A methionine lies at the edge of a largely nonpolar patch on the anti-sigma F factor antagonist from Eubacteriales, with an aspartate and a serine offering polar groups nearby. This site is the target of a nanobody, varied here by a script that builds each mutant on the running best. All structures and outcomes are computed, so every statement about binding is a prediction from a modelled interface, with no measurement behind it.

The target sequence is MKIECKKINRTLLVKLYGEIDHHYTEDIRDKIDREFNKQGCNNIILDFEDVGFMDSSGIGMIIGRYKIAQEKGGKACAFGLKDNAKRIFDMSGLNKLIACFQTKEEAINSI

The starting nanobody is QVQLVESGGGLVQPGRSLRLSCAASGYTLSYALMAWYRQAPGKQRELVASINIVGETEYADSVKGRFTISRDNGKNTVYLQMNSLKPEDTAVYYCNVVLDDYWGQGTQVTVSS

Folding the sequences together gives this model.
Amino acid sequence: MKIECKKINRTLLVKLYGEIDHHYTEDIRDKIDREFNKQGCNNIILDFEDVGFMDSSGIGMIIGRYKIAQEKGGKACAFGLKDNAKRIFDMSGLNKLIACFQTKEEAINSI
Amino acid sequence: QVQLVESGGGLVQPGRSLRLSCAASGYTLSYALMAWYRQAPGKQRELVASINIVGETEYADSVKGRFTISRDNGKNTVYLQMNSLKPEDTAVYYCNVVLDDYWGQGTQVTVSS
């Protein structure tokens, strides 16, 4: 499982890959939280372009990052959801909590 | 580690009600897409109801208007209220964490005169 973090102003851009499930969510959570605090960010953008699946632990990890951004007075959003990952995101109800965009540029402009 | 335990099944007359419970341990249901399935003898397991993280629900056509799924995150429990029960509702009912593929052992519901 590969995860990449990049700072854009006060926003942490997080690219996720593959399947976000119970095997990886603890490591993903720890890395995001470390980078978020280390970089002094208050916003999070999640890049799902290369994500094909997520389970309930992945959903919980995402909700947790949404809450951390809220606690800092910031926002969380997502982009690049497609196919099965978009279906899961919508069925789970995450789309009611976290705004989704088609492109990285749209997501960045929304913050 | 993860355990789902269904309860509340039994033998009832047509037209009566039952409330099924699914209690989880080793797992927090708050972030789960939860479902009830049922399997009658000789039939495939079928979806009965589901509830997502924001409380949106879906129902099989055969139970719509009679069954209600709900959750109590404080008790880490999902419920299925079954009203106006019919003989065709006779089945083993299973609680399921949809995306994680965790299943309970099931609880028998029998609707018979």

Numbering is sequential along each chain. Substituted residues always belong to the binder, and the residues they touch to the target. At the start, the binder's CDR1 lies near target S56, G60, I63 and M91, its CDR2 spans M91 to L97, and its CDR3 reaches D55, S56 and I88.

The first mutant combines L33V, I53F and L99N. L33 rests on M91, L99 meets D55 and I88, and I53 contacts I59, I63 and S92 through L94, with a backbone hydrogen bond to S92. The modelled interaction gets much weaker. V33 adds S92, but the phenylalanine loses I59 and the hydrogen bond while gaining L97. N99 trades D55 for target F53, and its polar amide may suit this nonpolar surface poorly.

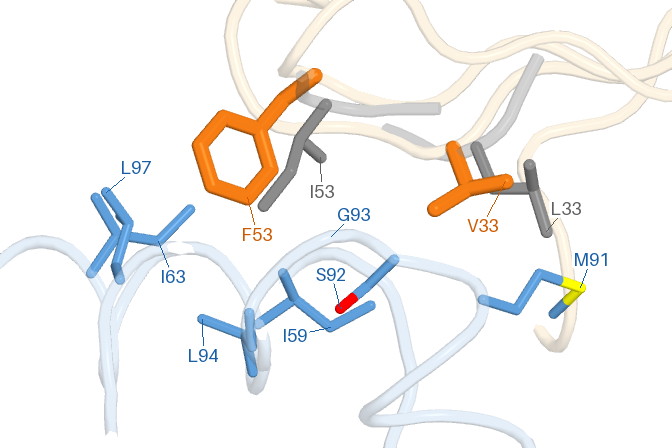
Binder I53F and L33V near target I63, M91 and S92, with old side chains gray, new ones orange and target residues blue. Only one of the repeated predictions is pictured each time, with dashes for its possible hydrogen bonds; the text follows the consensus of the predictions, so the two can differ.

Y31V, L99R and D100N alter the tyrosine covering G60 and I63, the leucine on D55 and I88, and an aspartate that lies against D55 and hydrogen-bonds to S56 and its backbone. This is a far poorer predicted binder. No reliable pose emerges, so the cause cannot be located.

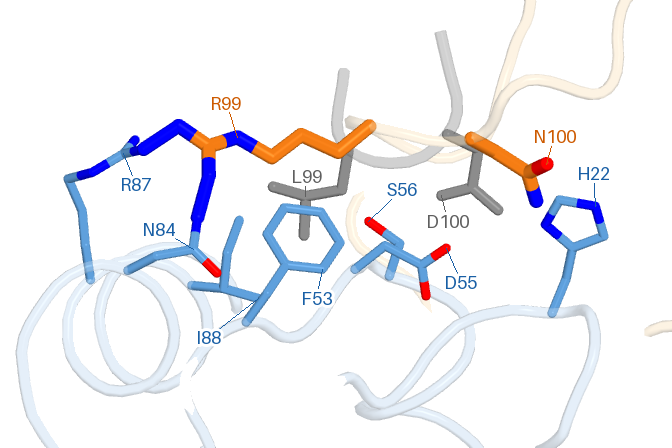
L99R and D100N near target D55, S56 and I88.

S30E changes a residue with no lasting contact, alongside L33V at M91, I53F at the patch around S92 and D100R at D55 and S56. The mutant comes out behind in the prediction. E30 stays free, V33 keeps M91, and the phenylalanine retains the old contacts and adds L97. R100 forms a salt bridge with D55 but gives up the hydrogen bonds to S56, while binder V54 loses K96 and L97. Pairing the charges apparently fails to offset these losses.

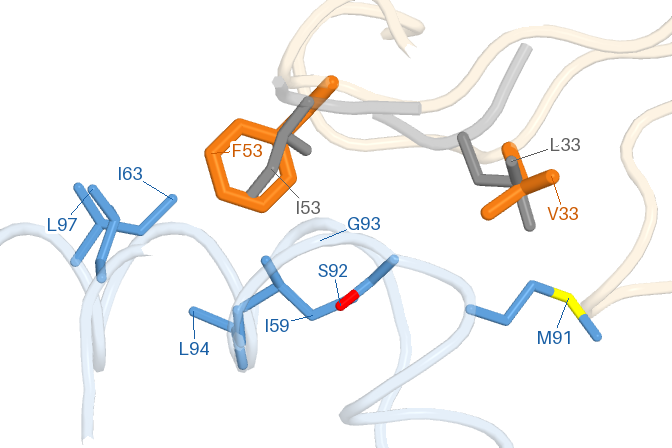
I53F and L33V near target I59, I63, M91 and S92.

Y31L, A32S, E56D and L99R replace residues that respectively cover G60 and I63, graze S56, form a salt bridge with K96, and meet D55 and I88. The prediction is much poorer, and no dependable pose is available to explain it.

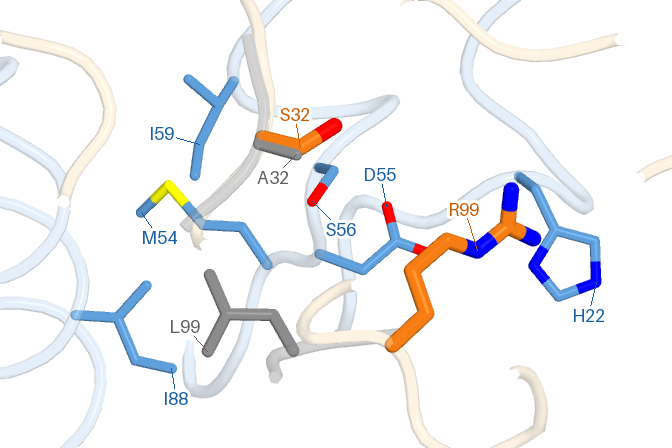
L99R and A32S, laid onto the earlier design's pose, near target D55, S56 and I88.

V54L enlarges a valine lying on G93, K96 and L97, while D100R replaces the partner of S56. Predicted binding weakens sharply. The complex is too uncertain to interpret, although arginine again removes the carboxylate that served S56.

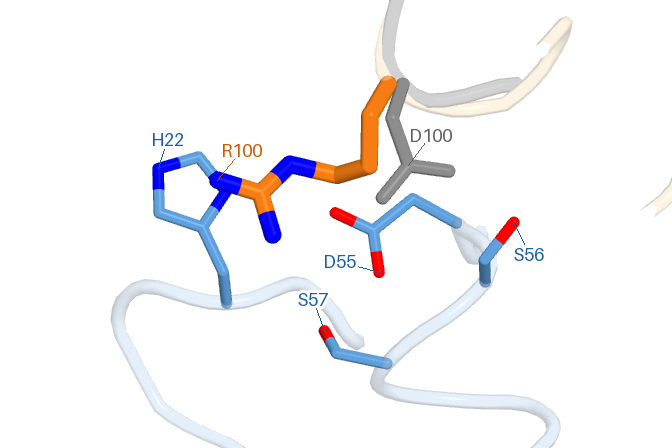
D100R, laid onto the earlier design's pose, near target D55 and S56.

L33V shortens the residue on M91, and D100E lengthens the one beside D55 and S56. The modelled interaction gets stronger, and this mutant becomes the running best. V33 shifts to S92, binder L99 gains M91, and binder I53 loses I63. E100 keeps the hydrogen bonds to S56, and its longer reach may ease repulsion from the still nearby D55, though neither substitution is isolated.

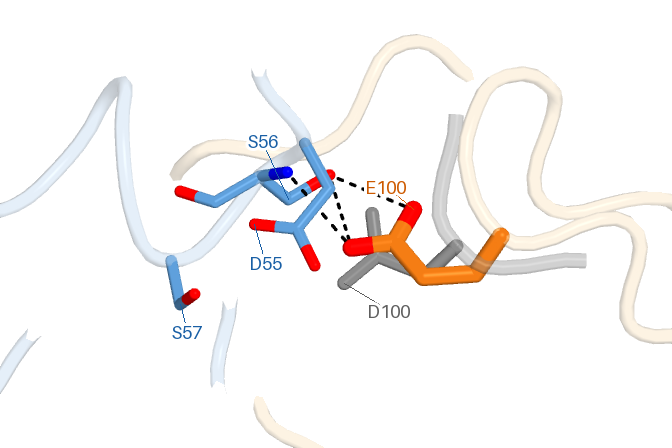
D100E near target D55, S56 and S57.

I53L changes the branching of the residue on I59 and S92 through L94, and E100L replaces the glutamate at S56. The mutant falls far behind in the prediction, without a trustworthy pose. A leucine side chain cannot accept hydrogen bonds, which may contribute.

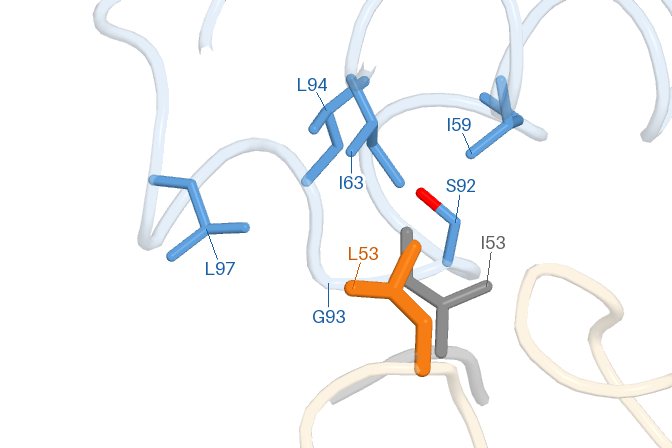
I53L near target I59, S92, G93 and L94.

Y27D replaces a tyrosine hydrogen-bonded to S56, and I53Y puts a ring in place of the isoleucine on I59 and S92 through L94. The result is a much poorer predicted binder. D27 makes no lasting contact, while Y53 moves onto I63 and L97 and keeps the backbone bond to S92. Binder L99 loses D55. Added negative charge near this acidic part of the site is one possible cost.

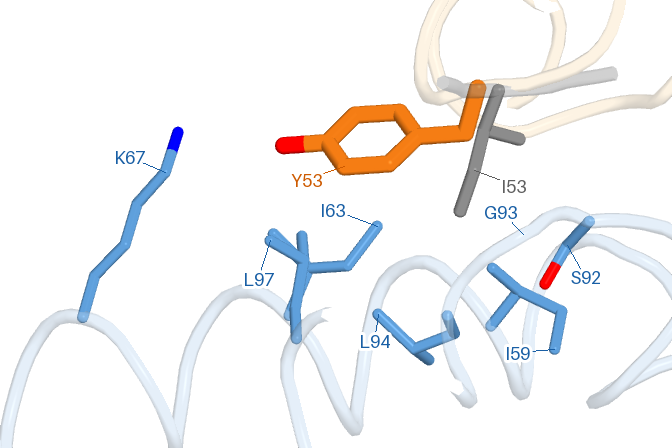
I53Y near target I63, S92 and L97.

Y27V and E100K change two hydrogen-bonding partners of S56 together. The modelled interaction is far weaker and has no settled geometry. Lysine could complement D55, but it cannot accept hydrogen bonds as glutamate does.

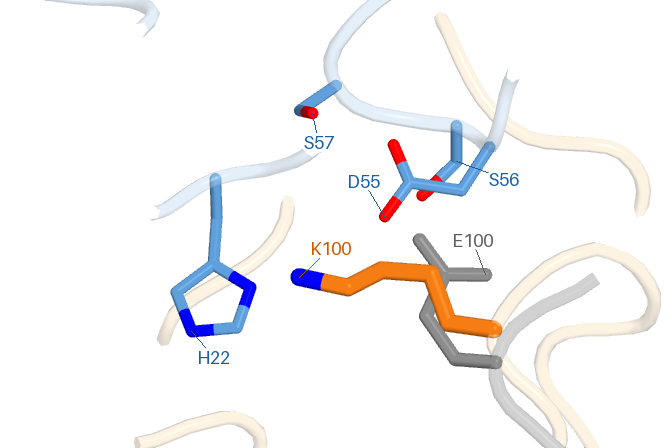
E100K near target D55 and S56.

Y31L removes the ring over G60 and I63, L99F adds one at D55, I88 and M91, and E100D shortens the partner of S56. This mutant trails by a wide margin in the prediction. Its pose is uncertain, but since aspartate serves in the starting design, suspicion falls more on the other substitutions.

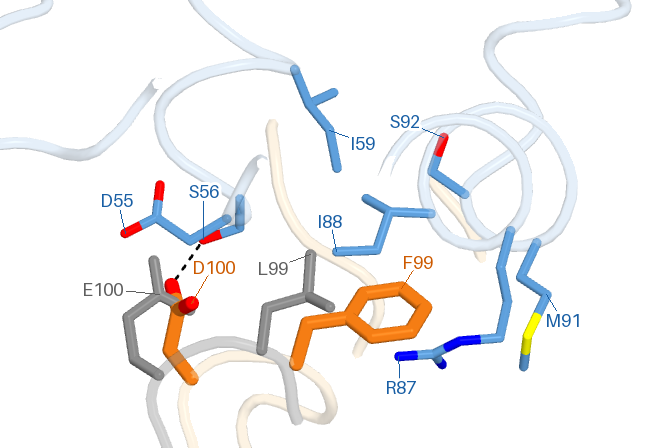
L99F and E100D near target D55, S56, I88 and M91.

N52T alters an asparagine that touches S92 and hydrogen-bonds to the M91 backbone. It comes with V97N, at a position without steady contact, and L99I, at D55, I88 and M91. Predicted binding is much weaker, with no credible pose. The shorter threonine might miss the backbone bond, but this remains conjecture.

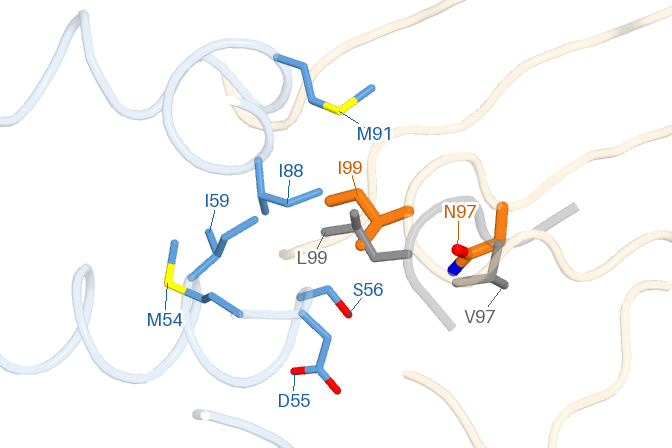
L99I and V97N near target D55, I88 and M91.

S30E, away from steady contact, is next joined by I53Y at I59 and S92 through L94, and by L99I at D55, I88 and M91. The mutant is a better predicted binder and becomes the running best. E30 remains free, Y53 reaches I63 and L97, and I99 exchanges M91 for target F53. Binder Y31 gains S56 and V33 regains M91, although V54 loses K96. Improved nonpolar fit is a plausible reason. Both I53Y and L99I appeared in earlier, weaker predictions, so a mutant's failure need not condemn each of its substitutions.

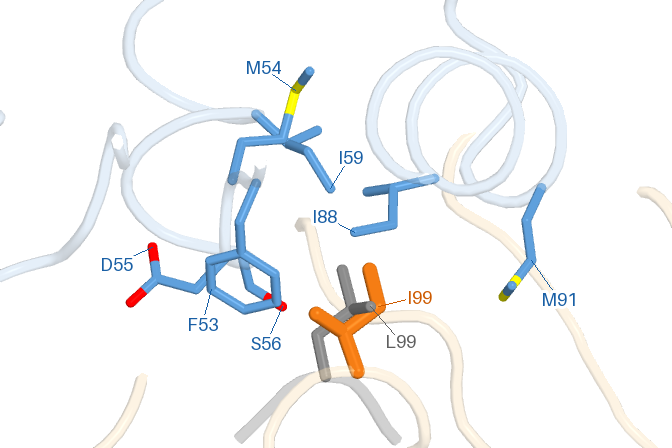
L99I near target F53, D55 and I88.

Y31W enlarges the ring on S56, G60 and I63, I99K charges the residue on target F53, D55 and I88, and E100H replaces the acid at S56. The modelled interaction weakens greatly. With no convincing pose, crowding, misplaced charge and lost hydrogen bonds cannot be told apart.

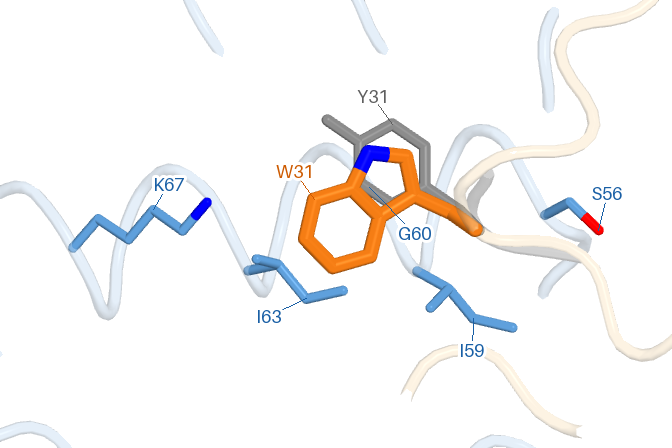
Y31W, laid onto the earlier design's pose, near target S56, G60 and I63.

Y53F, V54L and I99F change the residues on I63 and L97, on G93 and L97, and on target F53, D55 and I88, respectively, while D101N lies outside steady contact. The prediction puts this mutant behind. Binder F53 adds S92 and G93 but loses the backbone bond, L54 trades L97 for K96, and N101 stays free. F99 keeps I88 but shifts toward R87 and M91, suggesting that a ring fits the isoleucine's niche poorly.

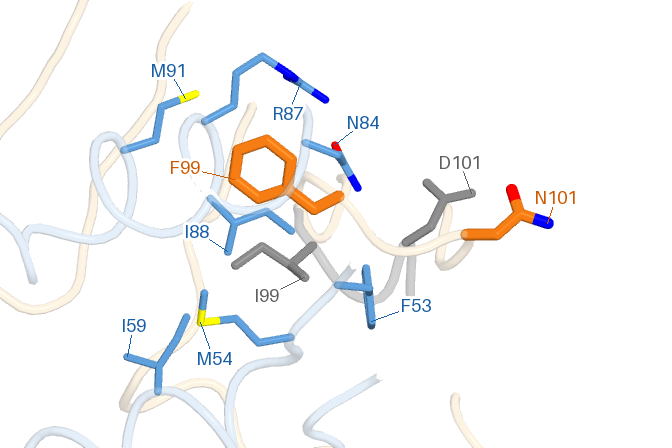
I99F and D101N near target F53, R87, I88 and M91.

Y27T replaces a tyrosine now resting on S56, and V54I extends the valine on G93 and L97. E58K and D101N change residues without lasting contacts. The mutant comes out ahead in the prediction and takes over as the running best. I54 adds K96 while keeping L97, binder Y31 gains I59, and T27, K58 and N101 make no steady contact. Fuller packing may explain the gain, though the altered charge could also matter.

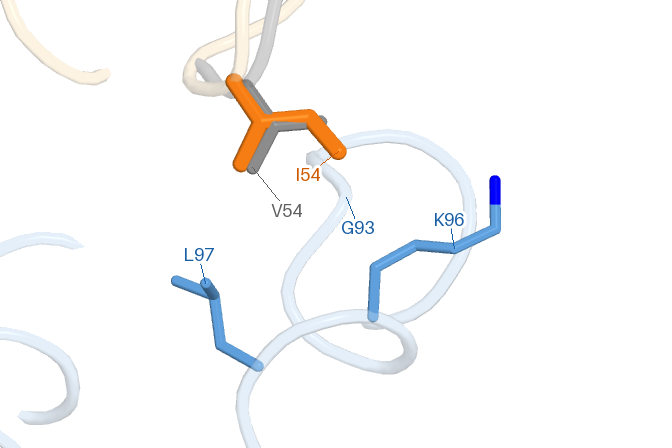
V54I near target G93, K96 and L97.

Y31H, I54T and E100N alter the tyrosine on S56, I59, G60 and I63, the isoleucine on G93, K96 and L97, and the glutamate at D55 and S56. Predicted binding becomes far weaker. H31 retains only G60 and I63, T54 only G93, and N100 bonds to S56 but no longer to its backbone. Smaller side chains seem to thin the interface in every loop.

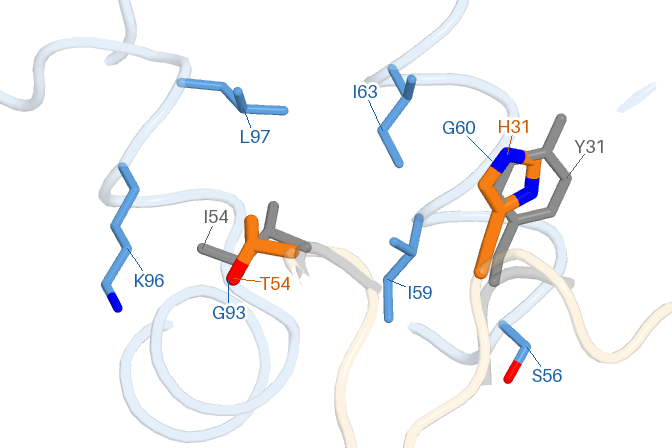
Y31H and I54T near target I59, I63, G93, K96 and L97.

Y31G removes that same tyrosine side chain, N52K replaces the partner of the M91 backbone, and E100S shortens the residue at S56. This is a much poorer predicted binder. No pose is reliable, as might be expected when several anchors change together.

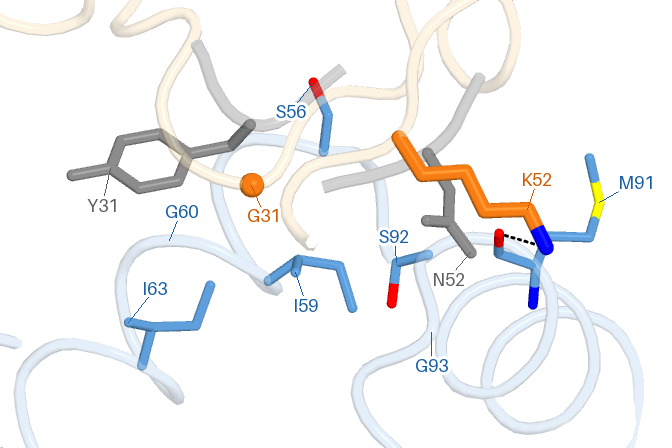
Y31G and N52K near target G60, I63, M91 and S92.

The best design overall carries Y27T, S30E, L33V, I53Y, V54I, E58K, L99I, D100E and D101N. It is a far better predicted binder than the start, with a confidently modelled interface.

Its sequence is QVQLVESGGGLVQPGRSLRLSCAASGTTLEYAVMAWYRQAPGKQRELVASINYIGETKYADSVKGRFTISRDNGKNTVYLQMNSLKPEDTAVYYCNVVIENYWGQGTQVTVSS

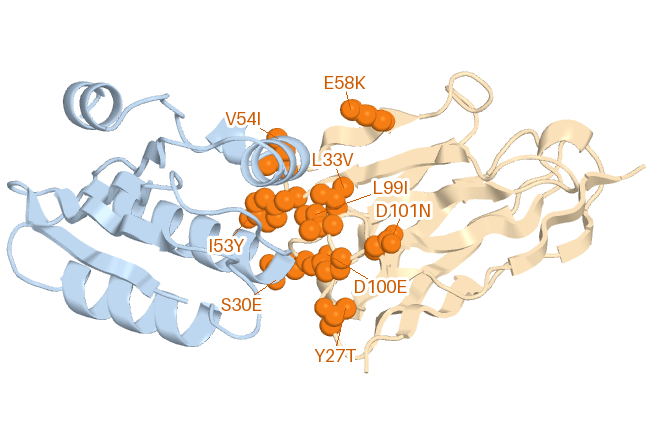
The final complex, with the target pale blue, the binder pale orange and side chains that differ from the start as orange spheres.

Although no substitution is tested alone, the predictions favor a consistent pattern. In CDR1, they favor tyrosine at binder position 31, spread over target S56, I59, G60 and I63, and valine at 33 against M91 and S92. In CDR2, they favor N52 bonded to the M91 backbone, Y53 spanning I63 and L97 with its backbone bonded to S92, I54 covering G93, K96 and L97, and E56 paired with K96. In CDR3, binder V98 rests on M91, a branched aliphatic residue at 99 suits target F53 and I88, and a carboxylate at 100 holds S56.

The predictions argue against replacing Y31 or N52, and against polar, charged or aromatic side chains at 99. They also discourage giving up the acid at 100, even for a positive charge that could pair with target D55, since keeping the hydrogen bonds to S56 appears to matter more than removing the repulsion.